# Substitutions in a minibinder against a polymerase beta nucleotidyltransferase domain protein

The target is a polymerase beta nucleotidyltransferase domain-containing protein from unclassified Betaproteobacteria.

Target sequence: MEIETSIAALRHALLADERVSAAILFGSAARGQARPSSDLDVGVVARSEADAAELEAGDIELIGRLSTAAGRDVQLVVLDRVEPMLGRQAFLAGRTLFDRDPKKTACVLERILIEYFDGEYHRRMRAEALDRRREVRRG

Starting binder: MRRRRREDEDEDEEEEEEEAEAYTEEVFARIYLRLEARGDRGLVSTLKSDREPYFAFFRSAFN

Modelled complex:
């Protein structure tokens, strides 16, 4: 299936899910640089926290449905709960497929950016602490 | 061929920019203060680089 047709099918499948308020394509496909075997990377913003938890809990089944619809492998992240480094990358380098609630999307992005900058510092400090614990830790 | 200007379109675009800019400044100021308190100059540089893409994305989301 052609990449453009795959992206349109992915968008359509996500639009059909009321729990999804926004979808952001990212990775090589978002840049128009996908190879014929490239996965489609998509981030979704949920309508609510409860929907985010539900989407994440059912992600294997959802990924299967999206991959079948797109005719190629799909990688899915729920942006409401995503690790901030990946979330930041998806937002700042991604392309929006649709957005039903821009204020919700802005809230999620704000949380990701705050956690990224706080977490980046703490991640570096935690990594140094883990190196020290590795030297003491037993198996 | 000259670009035609429409008053309604210009006003809507300006309001969206003002909203997006104000929100962007508020978010980035909050993060900046946290980074400044930590003295993390590398992340301050990253934050400054993030401002333009974030602003562009946020403007687009209001359309």

All structures and outcomes described here are computed predictions that have not been checked by experiment.

1. In this model, R34L with R38M appears to leave the binder far worse at binding. Both arginines form salt bridges with target D118, and R38 also lies against target Y121. Without them, the binder cannot be placed reliably. Leucine and methionine offer a carboxylate no polar partner, which is a likely cause.

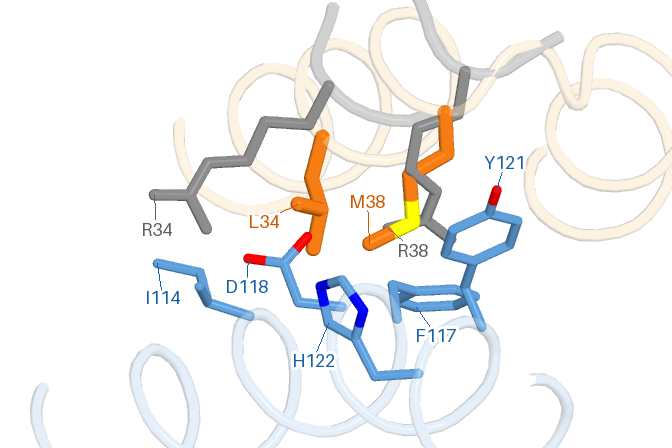
R34L and R38M overlaid on the earlier pose near target D118 and Y121, with old side chains gray, new ones orange and target residues blue. Each close-up shows one of several predicted models, with close polar atoms joined by dashes; some don't hold up in repeat predictions, and the text doesn't count them.

2. V44L may render the binder more potent. Neither side chain makes steady contact from this spot in the second helix, so the effect is presumably indirect. Binder A20 and Y23 gain contact with target P102, and V27 takes over from Y23 against target A106, while P53 and Y54 lose some packing. V44L is carried forward.

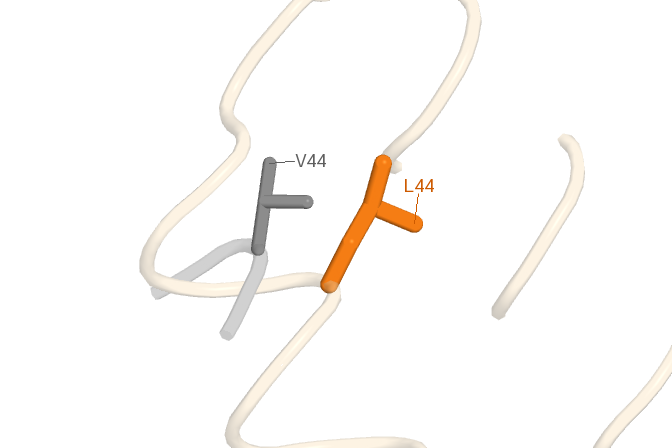
V44L, with no target residue near enough to draw.

3. The variant with R30D, I31F and D50A is predicted to bind much worse, with no dependable placement. R30D puts an acid opposite its former salt-bridge partner, target E110. I31F adds bulk against target L113, I114 and F117, and D50A gives up a salt bridge with target R88. Any of these could be responsible.

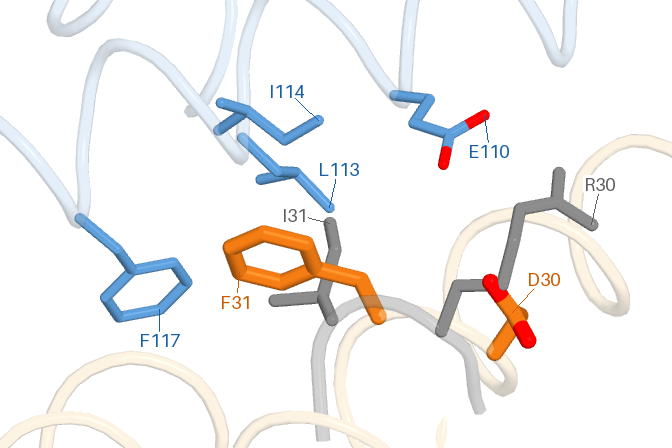
I31F and R30D overlaid on the earlier pose, beside target E110, L113, I114 and F117.

4. Following R38L, the binder is expected to bind far more weakly. Removing just this arginine, which pairs with target D118 and rests against Y121, leaves the complex uncertain. Leucine could plausibly cover a ring, so I suspect the position needs a polar tip that reaches D118.

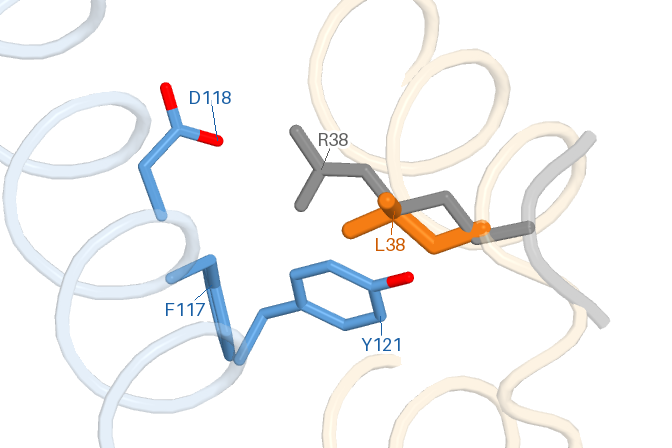
R38L overlaid on the earlier pose, near target F117, D118 and Y121.

5. Together, V27Y, R34Y and D50I greatly weaken predicted binding, and no clear binding mode emerges. Binder V27 sits among target A106, L109 and E110, where tyrosine may be too large. The other substitutions remove salt bridges to target D118 and R88, so the blame cannot be assigned.

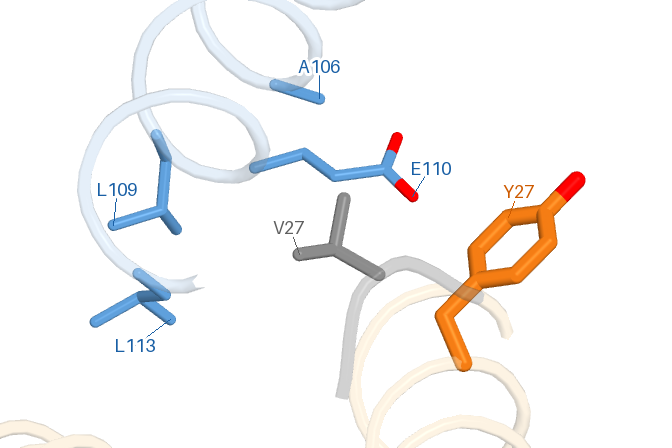
V27Y overlaid on the earlier pose, against target A106, L109, E110 and L113.

6. With D40Y, binding is likely far poorer than in the best design so far. D40, in the loop between the binder's helices, pairs with target R124, and the tyrosine variant finds no convincing position. The lost charge pair may explain this, though aspartate could also help shape the turn.

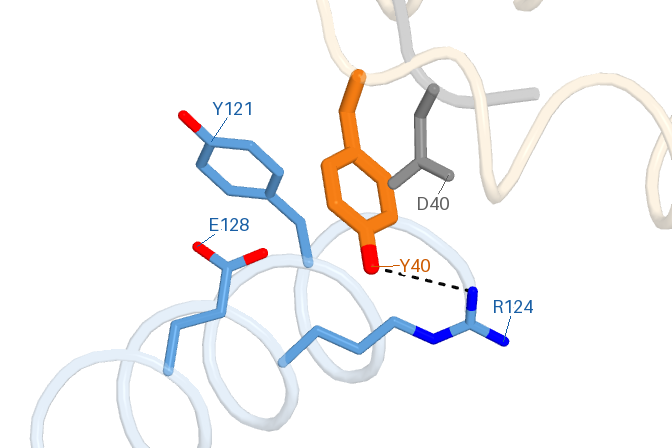
D40Y near target Y121, R124 and E128.

7. In this model, I31V, L35Q and L47Y appear to leave the binder much worse at binding, without a trustworthy pose. All three original side chains touch target F117. Shrinking one, making another polar and enlarging the third could spoil the hydrophobic cradle around that ring, but their effects are not separated here.

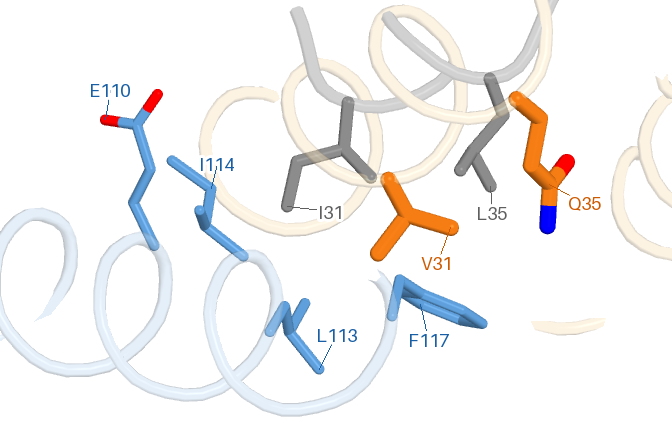
I31V and L35Q overlaid on the earlier pose, by target E110, L113, I114 and F117.

8. L43V may render the binder far less potent. L43, early in the second helix, lies against target F117 and Y121; with valine, the docking becomes unreliable. Valine is shorter, β-branched and less comfortable in a helix, so reach and shape probably matter as well as hydrophobicity.

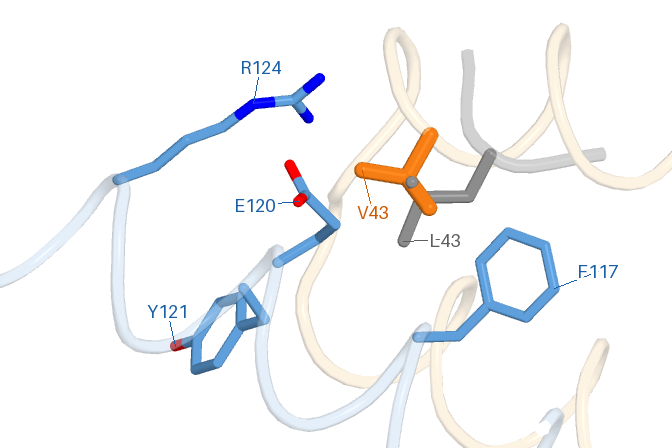
L43V beside target F117, E120, Y121 and R124.

9. The R38I and D50W variant is predicted to bind much worse and has no well-defined placement. It loses the salt bridges to target D118 and R88, and puts a large ring where aspartate lay against target L92. Given R38L, the isoleucine alone might suffice, so we learn little about position 50.

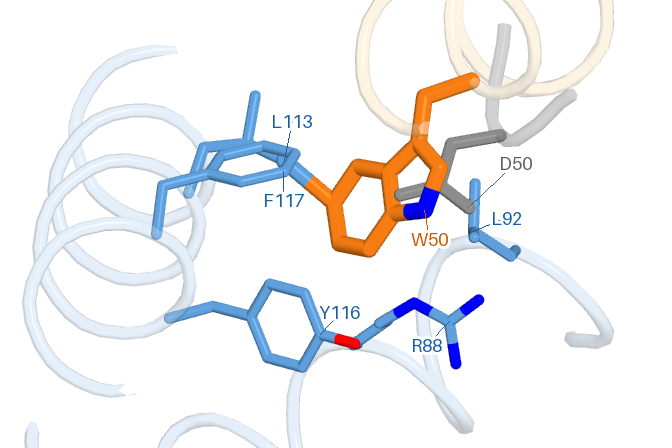
D50W near target R88, L92, L113, Y116 and F117.

10. Following Y23L and A61S, the binder is expected to bind more strongly. Leucine keeps the tyrosine's contacts with target P102 and K103, so the ring seems dispensable. S61 grazes target T96 and D99, where alanine made no steady contact. Binder Y54 gains a hydrogen bond to the backbone of target R88 and contact with L109, and P53 regains target L92. Either substitution could be helping, and both are kept.

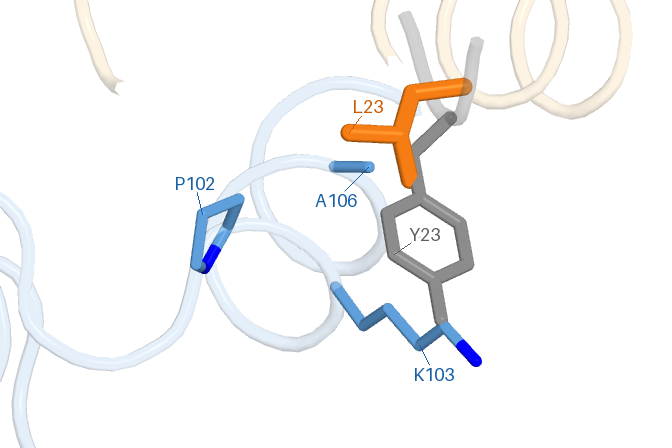
Y23L next to target P102, K103 and A106.

11. Combining L35F, L43I and F62Y sharply weakens predicted binding. F35 adds target D118 to its contact with F117, and Y62 reaches target P102. However, I43 no longer touches target E120, and binder I31 loses F117. The phenylalanine may crowd its neighbor, or β-branching at 43 may again fit poorly.

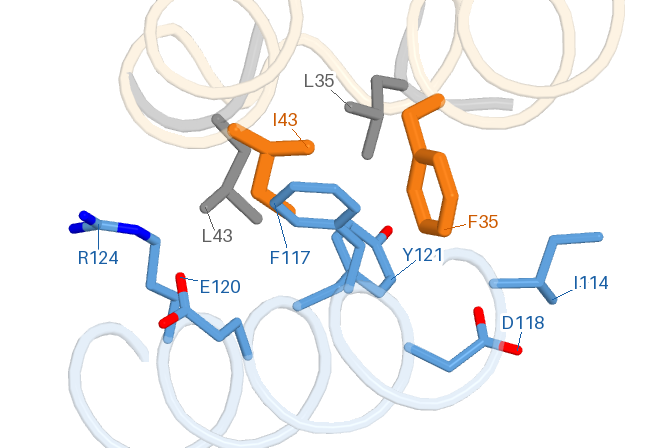
L43I and L35F near target I114, F117, D118, E120 and Y121.

12. With V27K, binding is likely far poorer, and the model cannot settle on a complex. Target E110 might seem to invite a lysine, but binder V27 also nestles against target A106 and L109. A long, charged side chain probably suits that largely nonpolar spot badly.

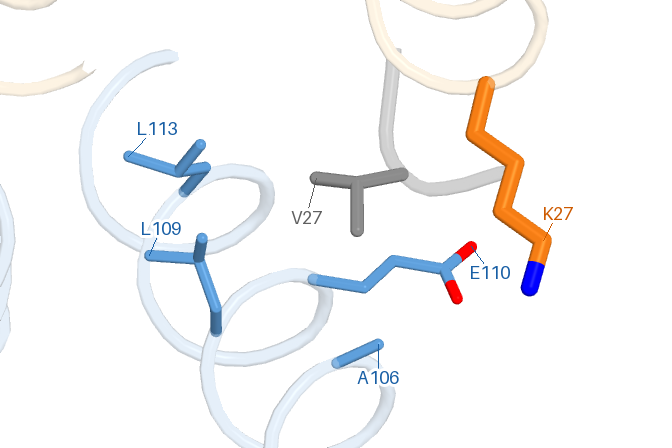
V27K overlaid on the earlier pose, facing target A106, L109, E110 and L113.

13. In this model, P53Q appears to leave the binder better at binding, and it is retained. Glutamine touches target L92 just as proline did. Binder F57 gains target A93, while Y54 loses its hydrogen bond to R88 and its contact with L113. These contacts do not explain the gain; removing a proline may let the second helix form more regularly.

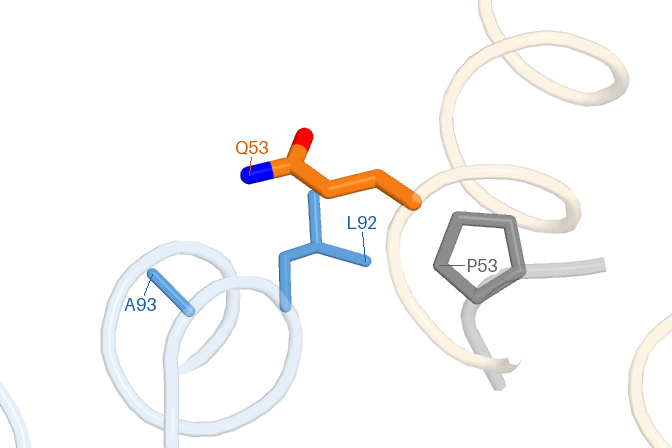
P53Q beside target L92 and A93.

14. R38Y with L47A may render the binder more potent. Tyrosine replaces the salt bridge to target D118 with a hydrogen bond and lies against Y121, while the smaller A47 still touches target F117. Position 38 evidently can do without a charge here, perhaps because tyrosine supplies the polar tip that the aliphatic replacements lack. Neither substitution is tested alone, and both go forward.

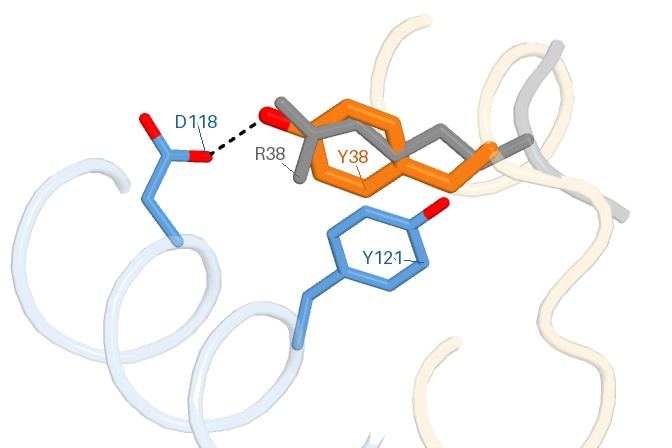
R38Y with target D118 and Y121.

15. The F57N variant is predicted to bind about as well as the best design so far. The ring's contacts with target A30, A93, G94 and R95 give way to a hydrogen bond with the backbone of target L92. The exchange seems roughly even, and phenylalanine stays.

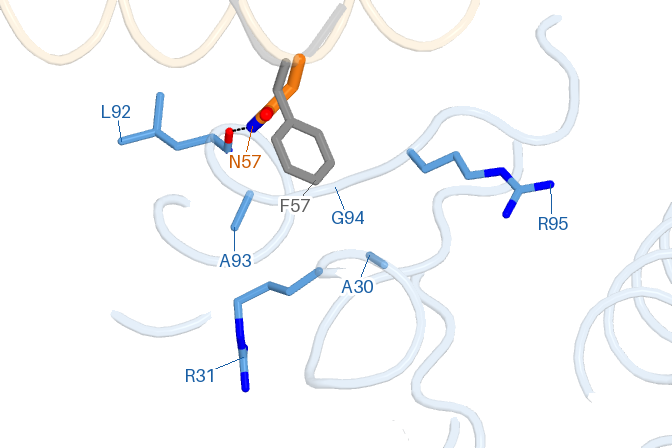
F57N near target A30, R31 and L92 through R95.

16. Following D8G, D12R and Y54V, the binder is expected to bind more strongly, and all three are kept. Positions 8 and 12 make no steady target contact. Y54 lay against target F91 and L92, whereas valine touches L109. Binder F57 now reaches target I24 and F91, and F58 meets target A106. The smaller residue may make room for these rings, though the distant substitutions could contribute.

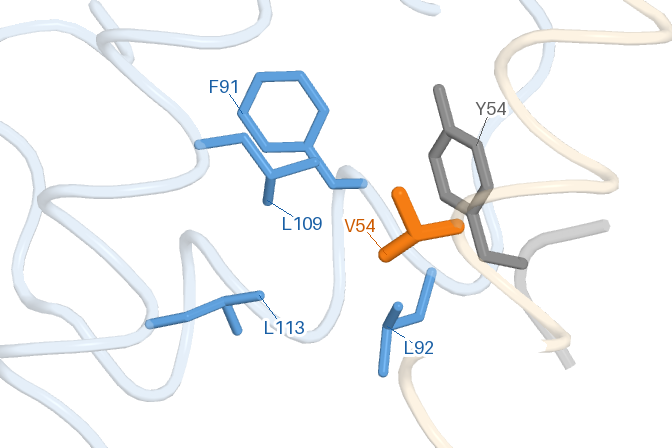
Y54V among target F91, L92, L109 and L113.

17. Y38L with F57V greatly weakens predicted binding and leaves the binder's position in doubt. Leucine at 38 again offers target D118 no hydrogen bond, which could be enough. Valine also removes the ring that now sits against target I24, F91 and G94, at an unknown cost.

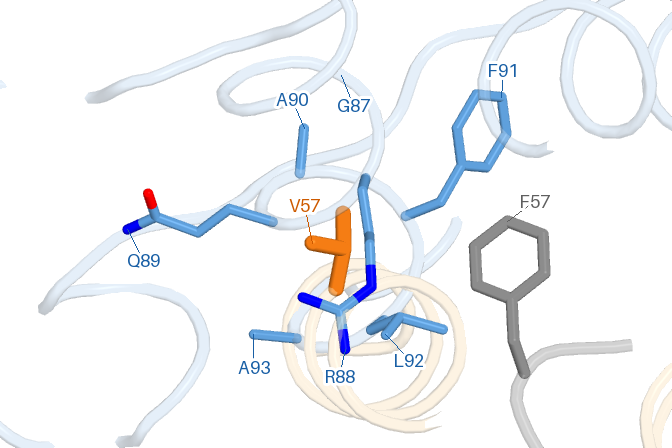
F57V overlaid on the earlier pose, along target G87 through A93.

18. With I31V, binding is likely about equal to that of the best design so far. Valine keeps target F117 but lets go of L113 and I114. This tolerance points toward L35Q or L47Y as the trouble in variant 7, although the background has since changed. Isoleucine stays.

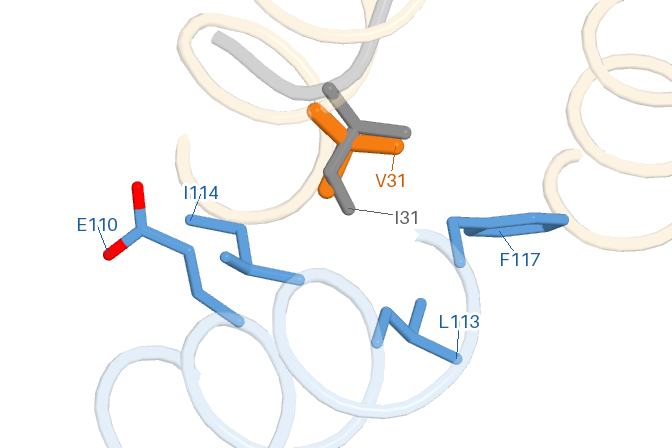
I31V facing target E110, L113, I114 and F117.

19. In this model, G42W with V54Y appears to leave the binder worse at binding. Tryptophan lies against target R124, which glycine only brushed, and Y54 regains target F91 and L92. But binder F57 loses target I24 and F91, and F58 loses A106, reversing the gains of variant 16. That supports crowding by tyrosine, without clearing the tryptophan.

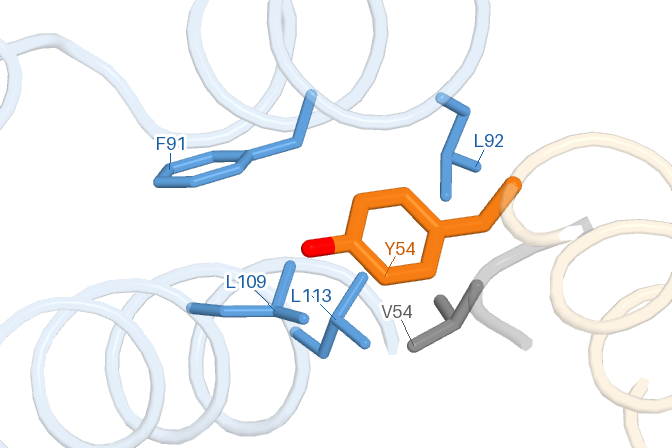
V54Y among target F91, L92, L109 and L113.

The best design overall is variant 16, carrying D8G, D12R, Y23L, R38Y, V44L, L47A, P53Q, Y54V and A61S. Its interface is confidently modelled, and it is predicted to bind far better than the starting binder.

Final binder: MRRRRREGEDEREEEEEEEAEALTEEVFARIYLRLEAYGDRGLLSTAKSDREQVFAFFRSSFN

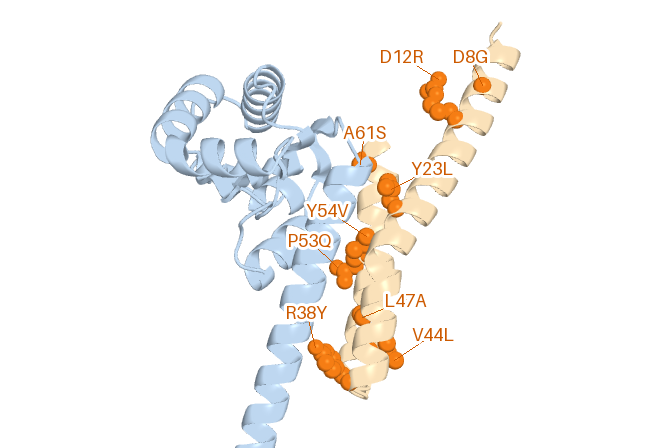
The final complex, with the target pale blue, the binder pale orange and side chains that differ from the start as orange spheres.

The predictions favor a binder that covers the target's hydrophobic stretch from A106 to Y121 with well-fitted aliphatic side chains: valine at binder position 27, isoleucine or valine at 31, and leucine at 35 and 43. Alanine suffices at 47, beside target F117. Toward the end of the second helix, they favor glutamine over proline at 53 and, less certainly, a small residue at 54 that lets F57 and F58 reach the target.

Polar partners line this core. The clearest are an acid at binder position 40 for target R124, and arginine or tyrosine at 38 for target D118. Binder R30, R34 and D50 pair with target E110, D118 and R88 and seem worth keeping, though none is changed alone. The substitutions to avoid are aliphatic residues at 38, lysine at 27, tyrosine at 40 and β-branched residues at 43.